Biochemist: A tryptophan on a helix, surrounded by phenylalanines, is the landmark of this site. The target is a polyketide cyclase, or one domain of it, and the binder is a nanobody.

Target sequence: MSEFFEFRTVWRVPGTIAEVADILGDAATLPRWWPSVYLAVEQGSVGDSDGVGSTFTLYTKGWLPYTLRWTLTVTEPLSETGFALTARGDLTGGGQWQFEQDGPETVVTYDWRVTFDKAWLRRFVPVFRPVFAANHRWAMARGEESLRLELRRRRVTSPAARQLIPRPPGPTFRRRRGRATSGRSDVEL
Starting nanobody: QVQLVESGGGLVQTGGSLRLSCAASGRLSDDSFMGWFRQAPGKEREFVSSIGGFGPFTFYANSVKGRFTISRDNAKNTVYLQMNSLKAEDTAVYYCAAADDPDDPDGGEDEYAYWGQGTQVTVSS

Computed backbone of the complex, before any changes:
């Protein structure tokens, strides 16, 4: 009824639950393999022996021209069935990852229920709700694509073969964007 | 860290137009807002307009809606304020301001961390 967004996303990727869990359960690697959405990740508190209570501060974006800073907290430990987390900050709510093996594929279900708590951004939510929903679906589609590439990357044993695997999709807007060629946007004029 | 340099102020007749520019040196995030405040003699500094780093997120004070247009060139790290249909009450020192991730981009000066030196706009009748 209020400002909540609820999403269920289903990914189907070639691989085992163990392979998928190793990737999704390691938040520190998100900017490397899923860079279209995860711009930076900083570990906060270290949780118990199962990882429950671990916190990570995330700097994220979709295809829309804004960023979100929020903290995830692991609430259910990583296992063969999935894991769960809560969000606080620019996003408030929670998510649950679920894994099921279906022959040669892992079926990944992600339930995500959040509000936008970035104050100025909330003023646009009532008018543009479908656009924000599409933005989330775009981000999750990039995640499935990126996960497939990371699975391929982890299976190869040689650096030469790994270099042949395409890079994952990048973010649509970069913090250091400019008109310069391959040079950095912070190169002094 | 971030320095702001305004230009484009001056003397203009009622009904005229001016375009203010503000170039930022240094780095602002994708969440940054740049904008304009103004201070008339004997008055408090007031919000005029602001714009986010990308896209359509613009804000205007009611007194300038429809007359002023803010725009931003991220490649040049520069914000512009096109002021049309100027009135005597628009006479003020205009200050450029910037903030990384403000809570209220159209709020008071407390929301903004970086400030320019100001440029005078004088509207004569």

Residues are numbered sequentially along each chain. What surrounds that tryptophan?

Structural biologist: It is the target's W120. F124, F128 and F132 lie on helices with it, Y66 and P65 on a nearby loop, and K118 and R123 add positive charge. So the site is greasy, with a basic fringe. Everything said here about structure and binding is inferred by computation, not observed. The starting nanobody's placement is too uncertain to assign contacts to its residues.

Biochemist: Take S29R/D31E/F57Y first. Two swaps are in the first binding loop, CDR1, and F57Y is in the second, CDR2. What happens?

Structural biologist: The old contacts can't be read reliably. The variant is a poorer predicted binder, so the working design stays unchanged. The new placement is just as uncertain, and with three swaps together, none can be singled out.

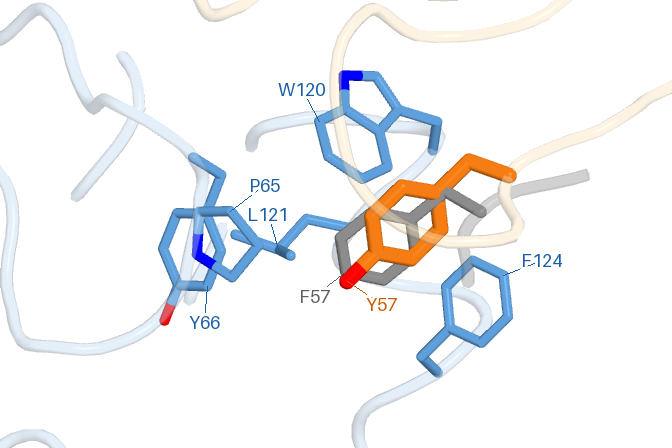
F57Y in close-up, with the old side chain gray, the new one orange, and target residues P65, Y66, W120, L121 and F124 blue. These views use one predicted model apiece and draw its polar contacts as dashes; the text follows the consensus of the predictions, so the two can differ.

Biochemist: Next, P105F in CDR3, the third loop. It replaces a compact ring with a larger aromatic one.

Structural biologist: P105 has no dependable contacts to compare. The swap is predicted to diminish binding and is not kept. F105 has no reliable placement either, so the contacts give no reason.

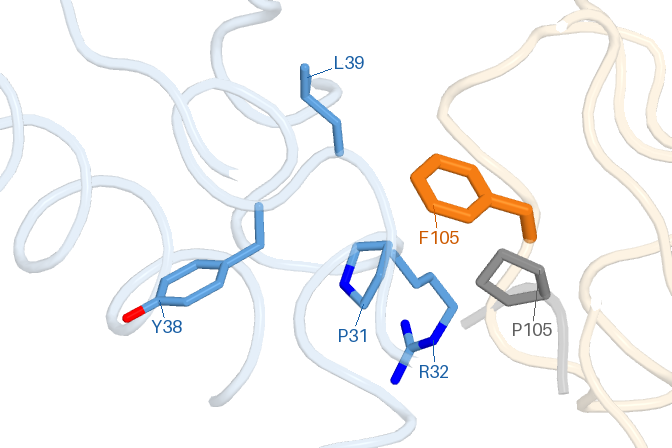
P105F, with the old binder laid onto the new pose, near target residues P31, R32, Y38 and L39.

Biochemist: And S29D, which puts a negative charge in CDR1?

Structural biologist: S29's surroundings are still unresolved. The swap is predicted to be harmless, with no real change either way, and the working design keeps S29. Nothing trustworthy shows what D29 would meet.

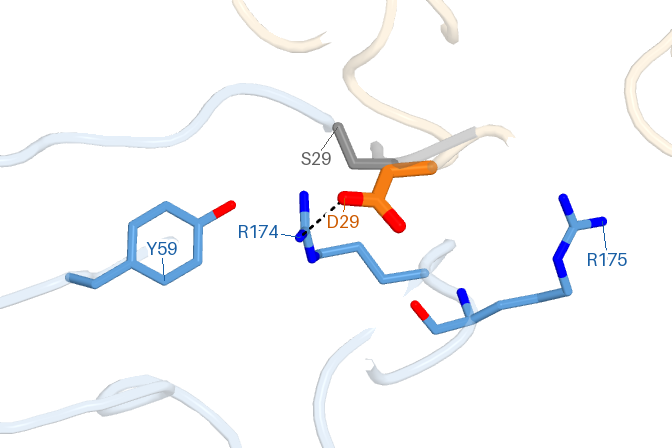
S29D, with the old binder laid onto the new pose, near target residues Y59, R174 and R175.

Biochemist: L28G/F33L/F59W trims two CDR1 side chains and enlarges one in CDR2. How does that fare?

Structural biologist: None of the three has a readable starting contact. The modelled interface deteriorates, and the variant is set aside. The placement remains unclear, so the loss can't be pinned on the trimmed residues or on the larger one.

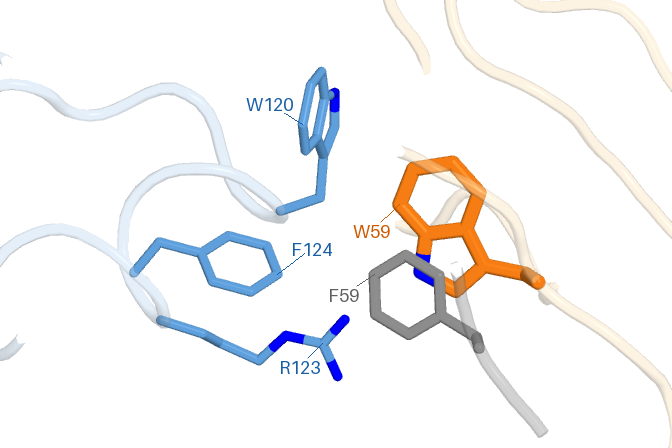
F59W in close-up, with target residues W120, R123 and F124.

Biochemist: What about D30G/G55W/F57L, with one swap in CDR1 and two in CDR2?

Structural biologist: Again, there are no reliable old contacts. The combination is predicted to be harmful, so the working design stands. It removes a charge, adds a bulky aromatic and gives up another, but the model can't separate those effects.

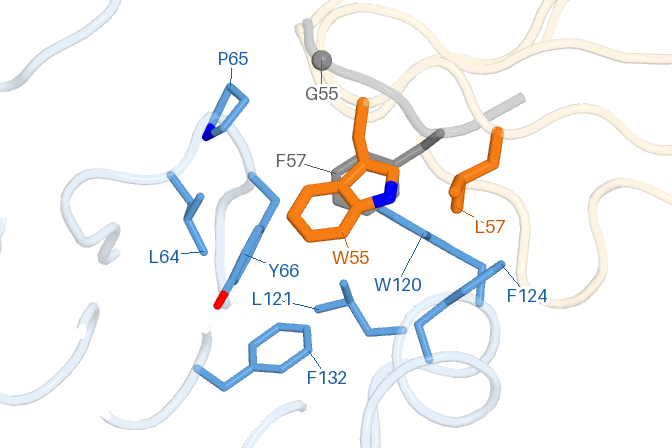
F57L and G55W in close-up, with target residues L64, P65, Y66, W120, L121, F124 and F132.

Biochemist: F59A is simpler: one CDR2 ring cut back to a methyl group.

Structural biologist: F59's partners are not yet clear. The swap is predicted to destabilize the complex, and F59 stays. Losing a large nonpolar surface is a plausible cause, though no dependable contact confirms it.

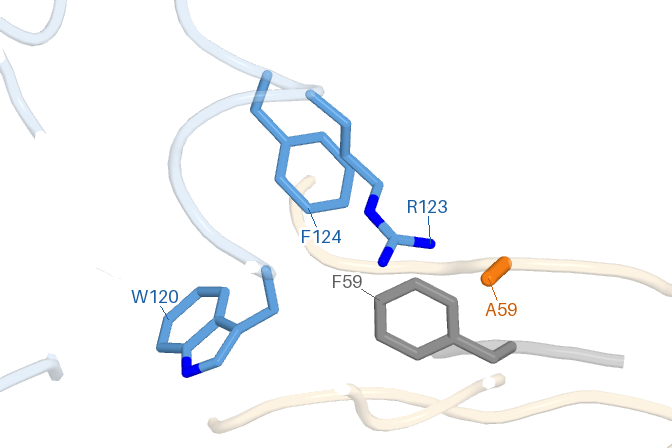
F59A in close-up, with target residues W120, R123 and F124.

Biochemist: Then D30E/D31R/F57L, which keeps one acid, reverses the charge of another and swaps an aromatic for leucine?

Structural biologist: The old contacts remain unreadable. This is a poorer predicted binder and is not carried forward. D31R would place positive charge near a partly basic site, which may hurt, but its companions prevent a firm assignment.

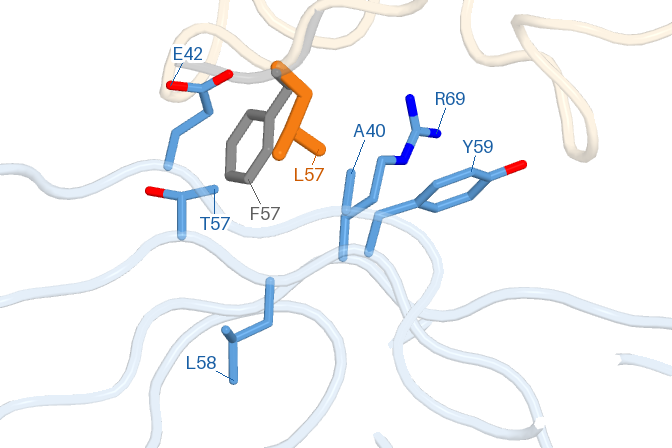
F57L, with the old binder laid onto the new pose, near target residues A40, E42, T57, L58, Y59 and R69.

Biochemist: R27Q/G52H/D100E touches all three loops. Does it change the picture?

Structural biologist: Nothing can be said of the old contacts. The variant is predicted to boost binding by a large margin, and all three swaps enter the working design. Now the placement can be read: H52 rests against the target's Y66 and W120, Q27 only grazes R176, and E100 has no lasting contact. H52's ring may suit those aromatics, but the gain belongs to the trio.

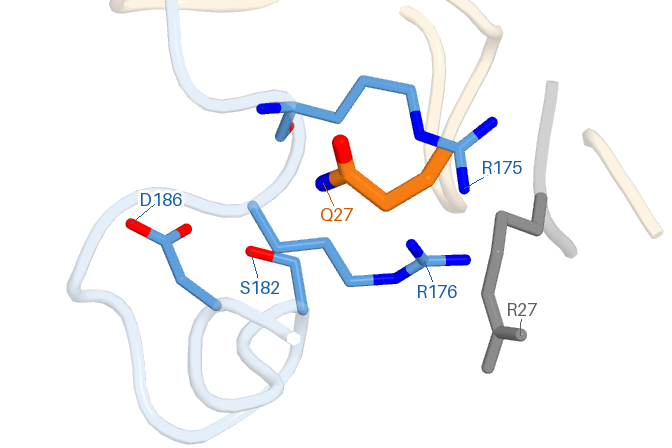
R27Q in close-up, with target residues R175, R176, S182 and D186.

Biochemist: On that new background, D103N removes a CDR3 charge with little change in size. What did D103 touch?

Structural biologist: It had only light contact with the target's A119 and W120. The swap is predicted to diminish binding, so D103 stays. The binder shifts, and N103 forms a backbone-to-backbone hydrogen bond with W120. That looks like a gain, so the local contacts don't explain the drop.

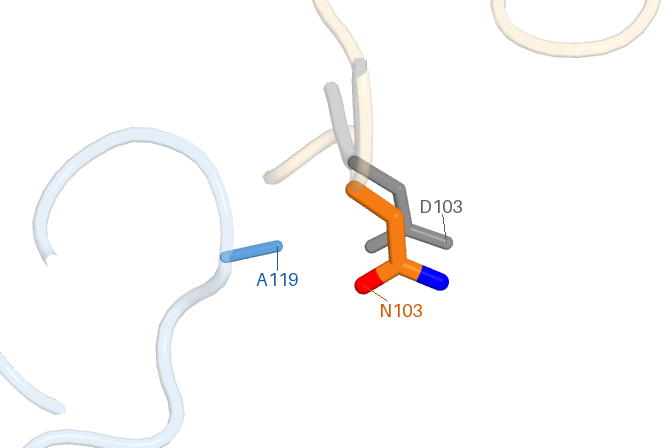
D103N in close-up, with target residue A119.

Biochemist: S29P brings a rigid residue into CDR1. S29 was just grazing the target's R175.

Structural biologist: The modelled interface deteriorates, and S29 is retained. P29 has no steady contact. Nearby, D31 loses its salt bridge with K118 and its hydrogen bond to the backbone of T67, while D101 comes close to the target's D90, a like charge. The lost polar contacts plausibly account for the result.

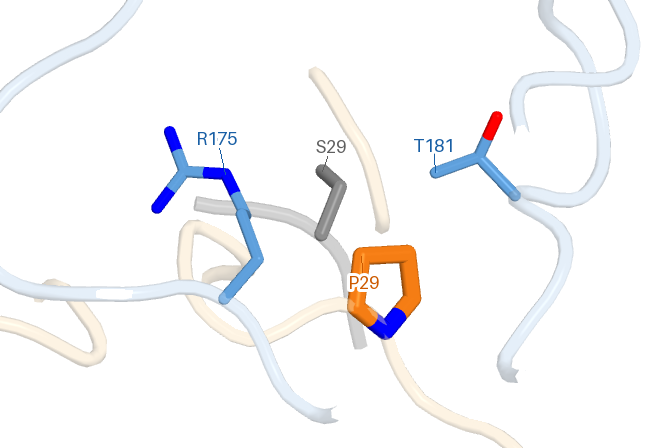
S29P in close-up, with target residues R175 and T181.

Biochemist: D30L trades an acid for a greasy side chain. What is D30 doing beforehand?

Structural biologist: It lies against the target's P65 and R175. The swap is predicted to stabilize the complex greatly, and L30 joins the working design. L30 keeps P65 and gains F173 and L189, a nonpolar setting that likely suits leucine better than aspartate. The binder also shifts, bringing P56 and F57 against F128, though D31 loses its salt bridge with K118.

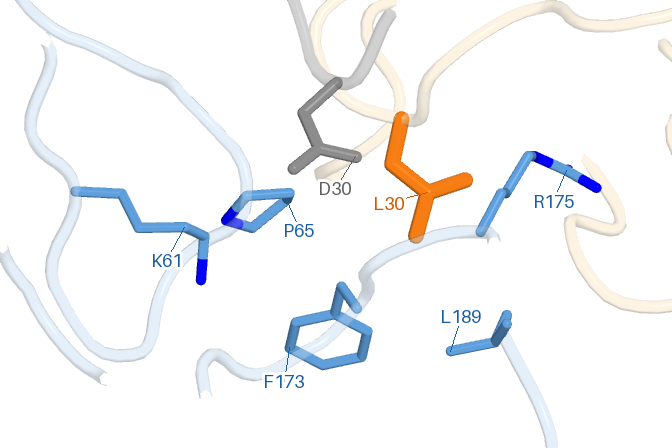
D30L in close-up, with target residues K61, P65, F173, R175 and L189.

Biochemist: Now L30M, another nonpolar side chain in the same place, where leucine meets P65, F173 and L189?

Structural biologist: Predicted binding is essentially level, so the working design keeps L30. M30 holds P65 and F173 but lets go of L189, while F57 gains contact with Y66. Both side chains are nonpolar, which probably explains the tolerance.

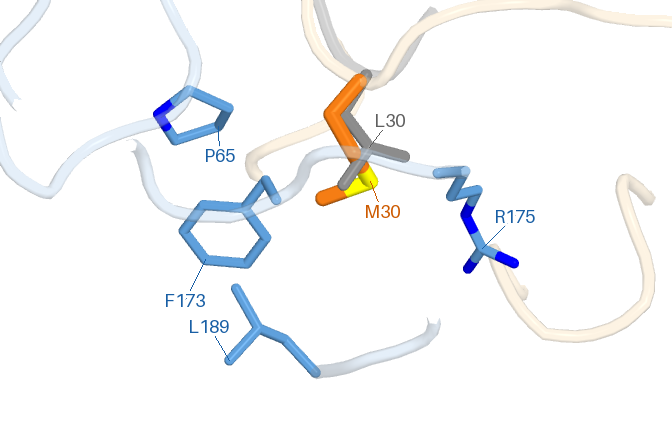
L30M in close-up, with target residues P65, F173, R175 and L189.

Biochemist: F59 can be read now: it sits against the target's R123 and F124. What does F59Q do?

Structural biologist: It is predicted to be severely harmful, and F59 stays. Q59 makes a hydrogen bond to R123 but loses the ring's contact with F124. One polar contact probably doesn't repay the lost nonpolar surface.

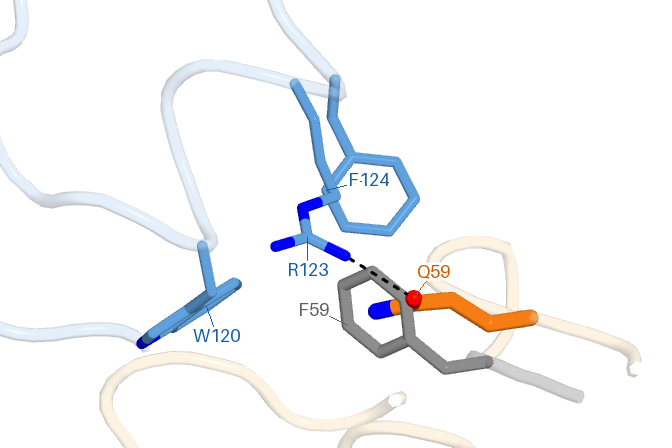
F59Q in close-up, with target residues W120, R123 and F124.

Biochemist: F57L/D101T/D104F comes next. F57 reaches W120, L121, F124, F128 and F132, D101 has a salt bridge with K118, and D104 has no steady partner.

Structural biologist: This is a far poorer predicted binder, and the working design is unchanged. The placement becomes unreliable, leaving no new contacts to read. Less aromatic surface and a lost charge pair may both contribute, but the trio can't be untangled.

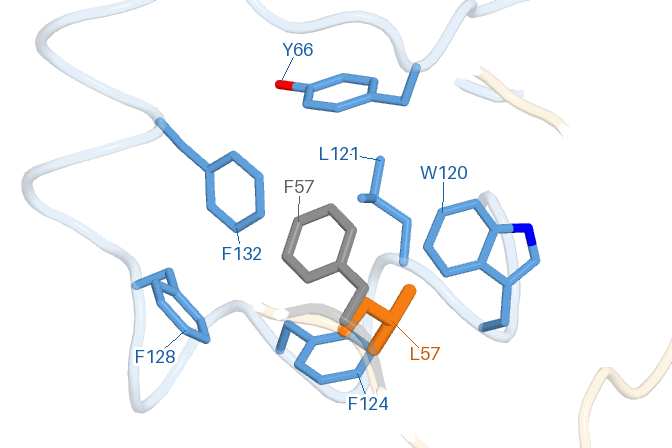
F57L, with the variant laid onto the earlier design's pose, near target residues Y66, W120, L121, F124, F128 and F132.

Biochemist: And D31Y/F33P/F54I? D31 rests on Y66 and T67 and hydrogen-bonds to T67's side chain and backbone. F33 meets W120, and F54 meets L64 and P65.

Structural biologist: The variant is predicted to diminish binding strongly and goes no further. No dependable placement survives. Tyrosine lacks D31's charge, and the other two swaps remove aromatic rings; any of these could matter.

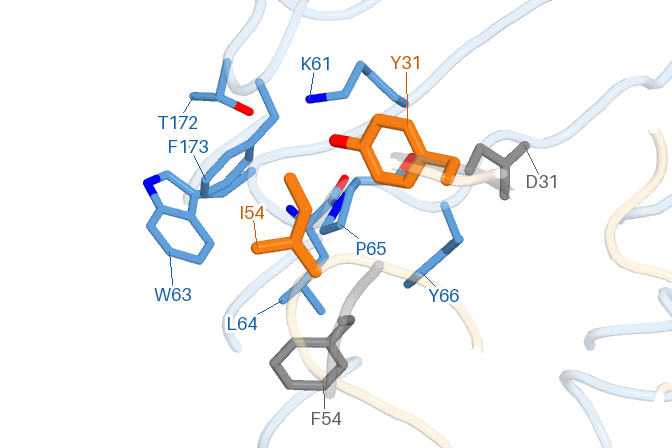
D31Y and F54I, with the variant laid onto the earlier design's pose, near target residues K61, W63, L64, P65, Y66, T172 and F173.

Biochemist: G53R/F57E/D106N changes charge at three places. G53 skims P65, F57 fills the aromatic patch, and D106 has a salt bridge with R123.

Structural biologist: The modelled interface deteriorates badly, so all three original residues remain. The new contacts are unresolved. A charged E57 among phenylalanines and the loss of D106's charge are both likely liabilities, with their shares unknown.

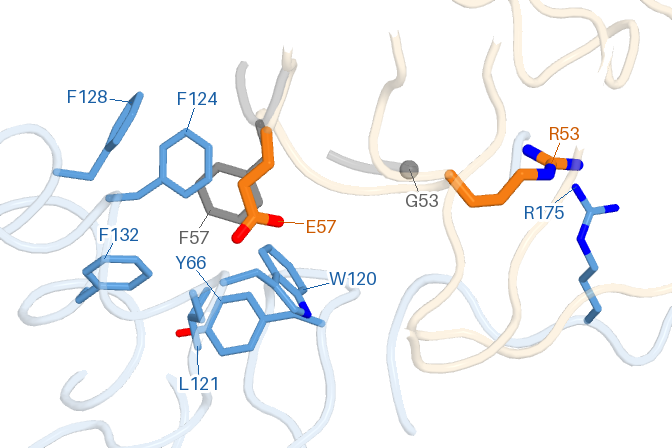
F57E and G53R, with the variant laid onto the earlier design's pose, near target residues Y66, W120, L121, F124, F128, F132 and R175.

Biochemist: What of L28Q/L30K/D103F? L28 has no steady contact, L30 touches P65, F173 and L189, and D103 brushes A119 and W120.

Structural biologist: It is predicted to destabilize the complex heavily and is dropped. Its placement can't be trusted. K30 would put a charge where leucine had nonpolar neighbours, a likely problem, though not an isolated one.

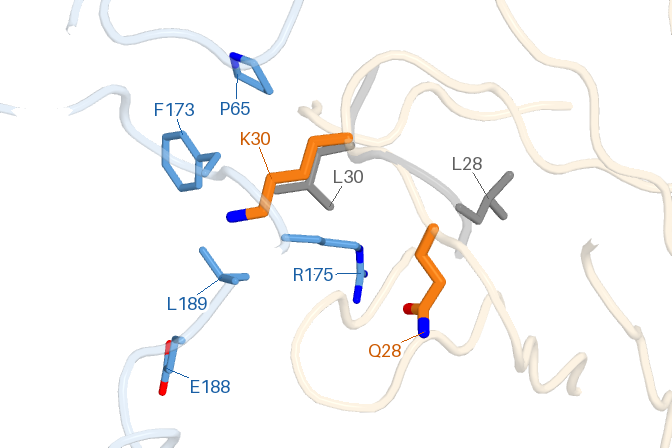
L30K and L28Q, with the variant laid onto the earlier design's pose, near target residues P65, F173, R175, E188 and L189.

Biochemist: Finally, F57G alone, removing the side chain that touches W120, L121, F124, F128 and F132.

Structural biologist: This single swap is predicted to be very harmful, and F57 stays. The binder no longer has a reliable placement. Glycine offers no side chain to cover those nonpolar residues, which is the likeliest reason.

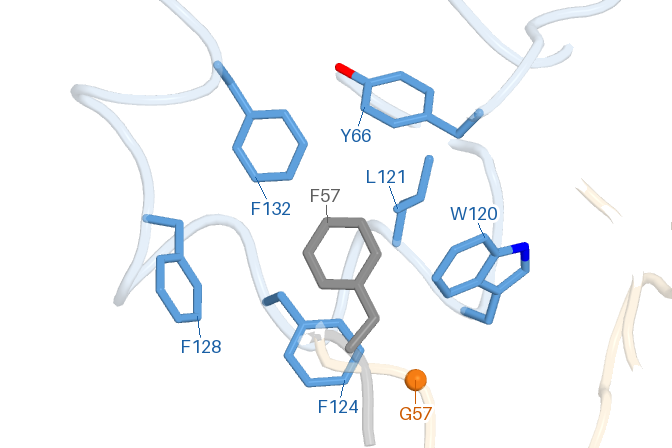
F57G in close-up, with target residues Y66, W120, L121, F124, F128 and F132.

Biochemist: So which design stands at the end?

Structural biologist: The one carrying R27Q, D30L, G52H and D100E. It is predicted to be far better than the start, with moderate confidence in its interface.

Final nanobody: QVQLVESGGGLVQTGGSLRLSCAASGQLSLDSFMGWFRQAPGKEREFVSSIHGFGPFTFYANSVKGRFTISRDNAKNTVYLQMNSLKAEDTAVYYCAAAEDPDDPDGGEDEYAYWGQGTQVTVSS

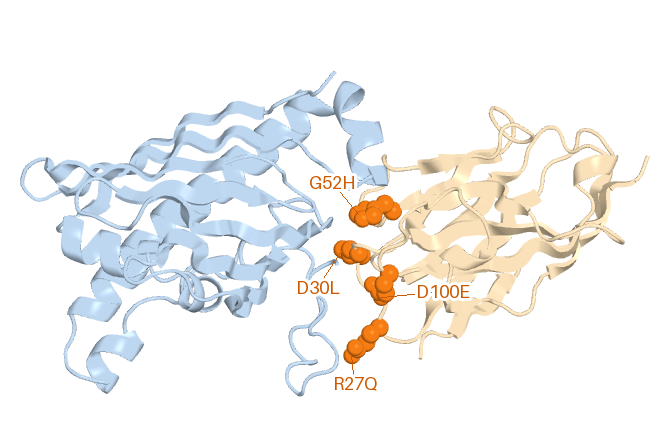
The whole final complex, with the target pale blue, the binder pale orange, and the side chains that differ from the start shown as orange spheres.

Biochemist: What, then, does this target want from a binder?

Structural biologist: The predictions favor aromatic side chains in CDR2. F57 covers the patch from W120 to F132, and glycine alone there is very costly. Leucine, tyrosine and glutamate also appear only in losing variants, but always with other swaps. F59 should stay aromatic: alanine and glutamine each fail alone, while tryptophan is untested by itself.

At position 30, a nonpolar side chain suits P65 and F173. Leucine and methionine do about equally well; lysine fares badly, but in company. H52 fits beside P65, Y66 and W120, though its own share of the gain is unknown.

Around the edge, acids suit the basic fringe: D101 pairs with K118 and D106 with R123, while D31 hydrogen-bonds to T67. Keeping them is sensible, though their losses were never isolated in this final setting. Proline at 29 and asparagine at 103 are best avoided, even though the reason at 103 is unclear.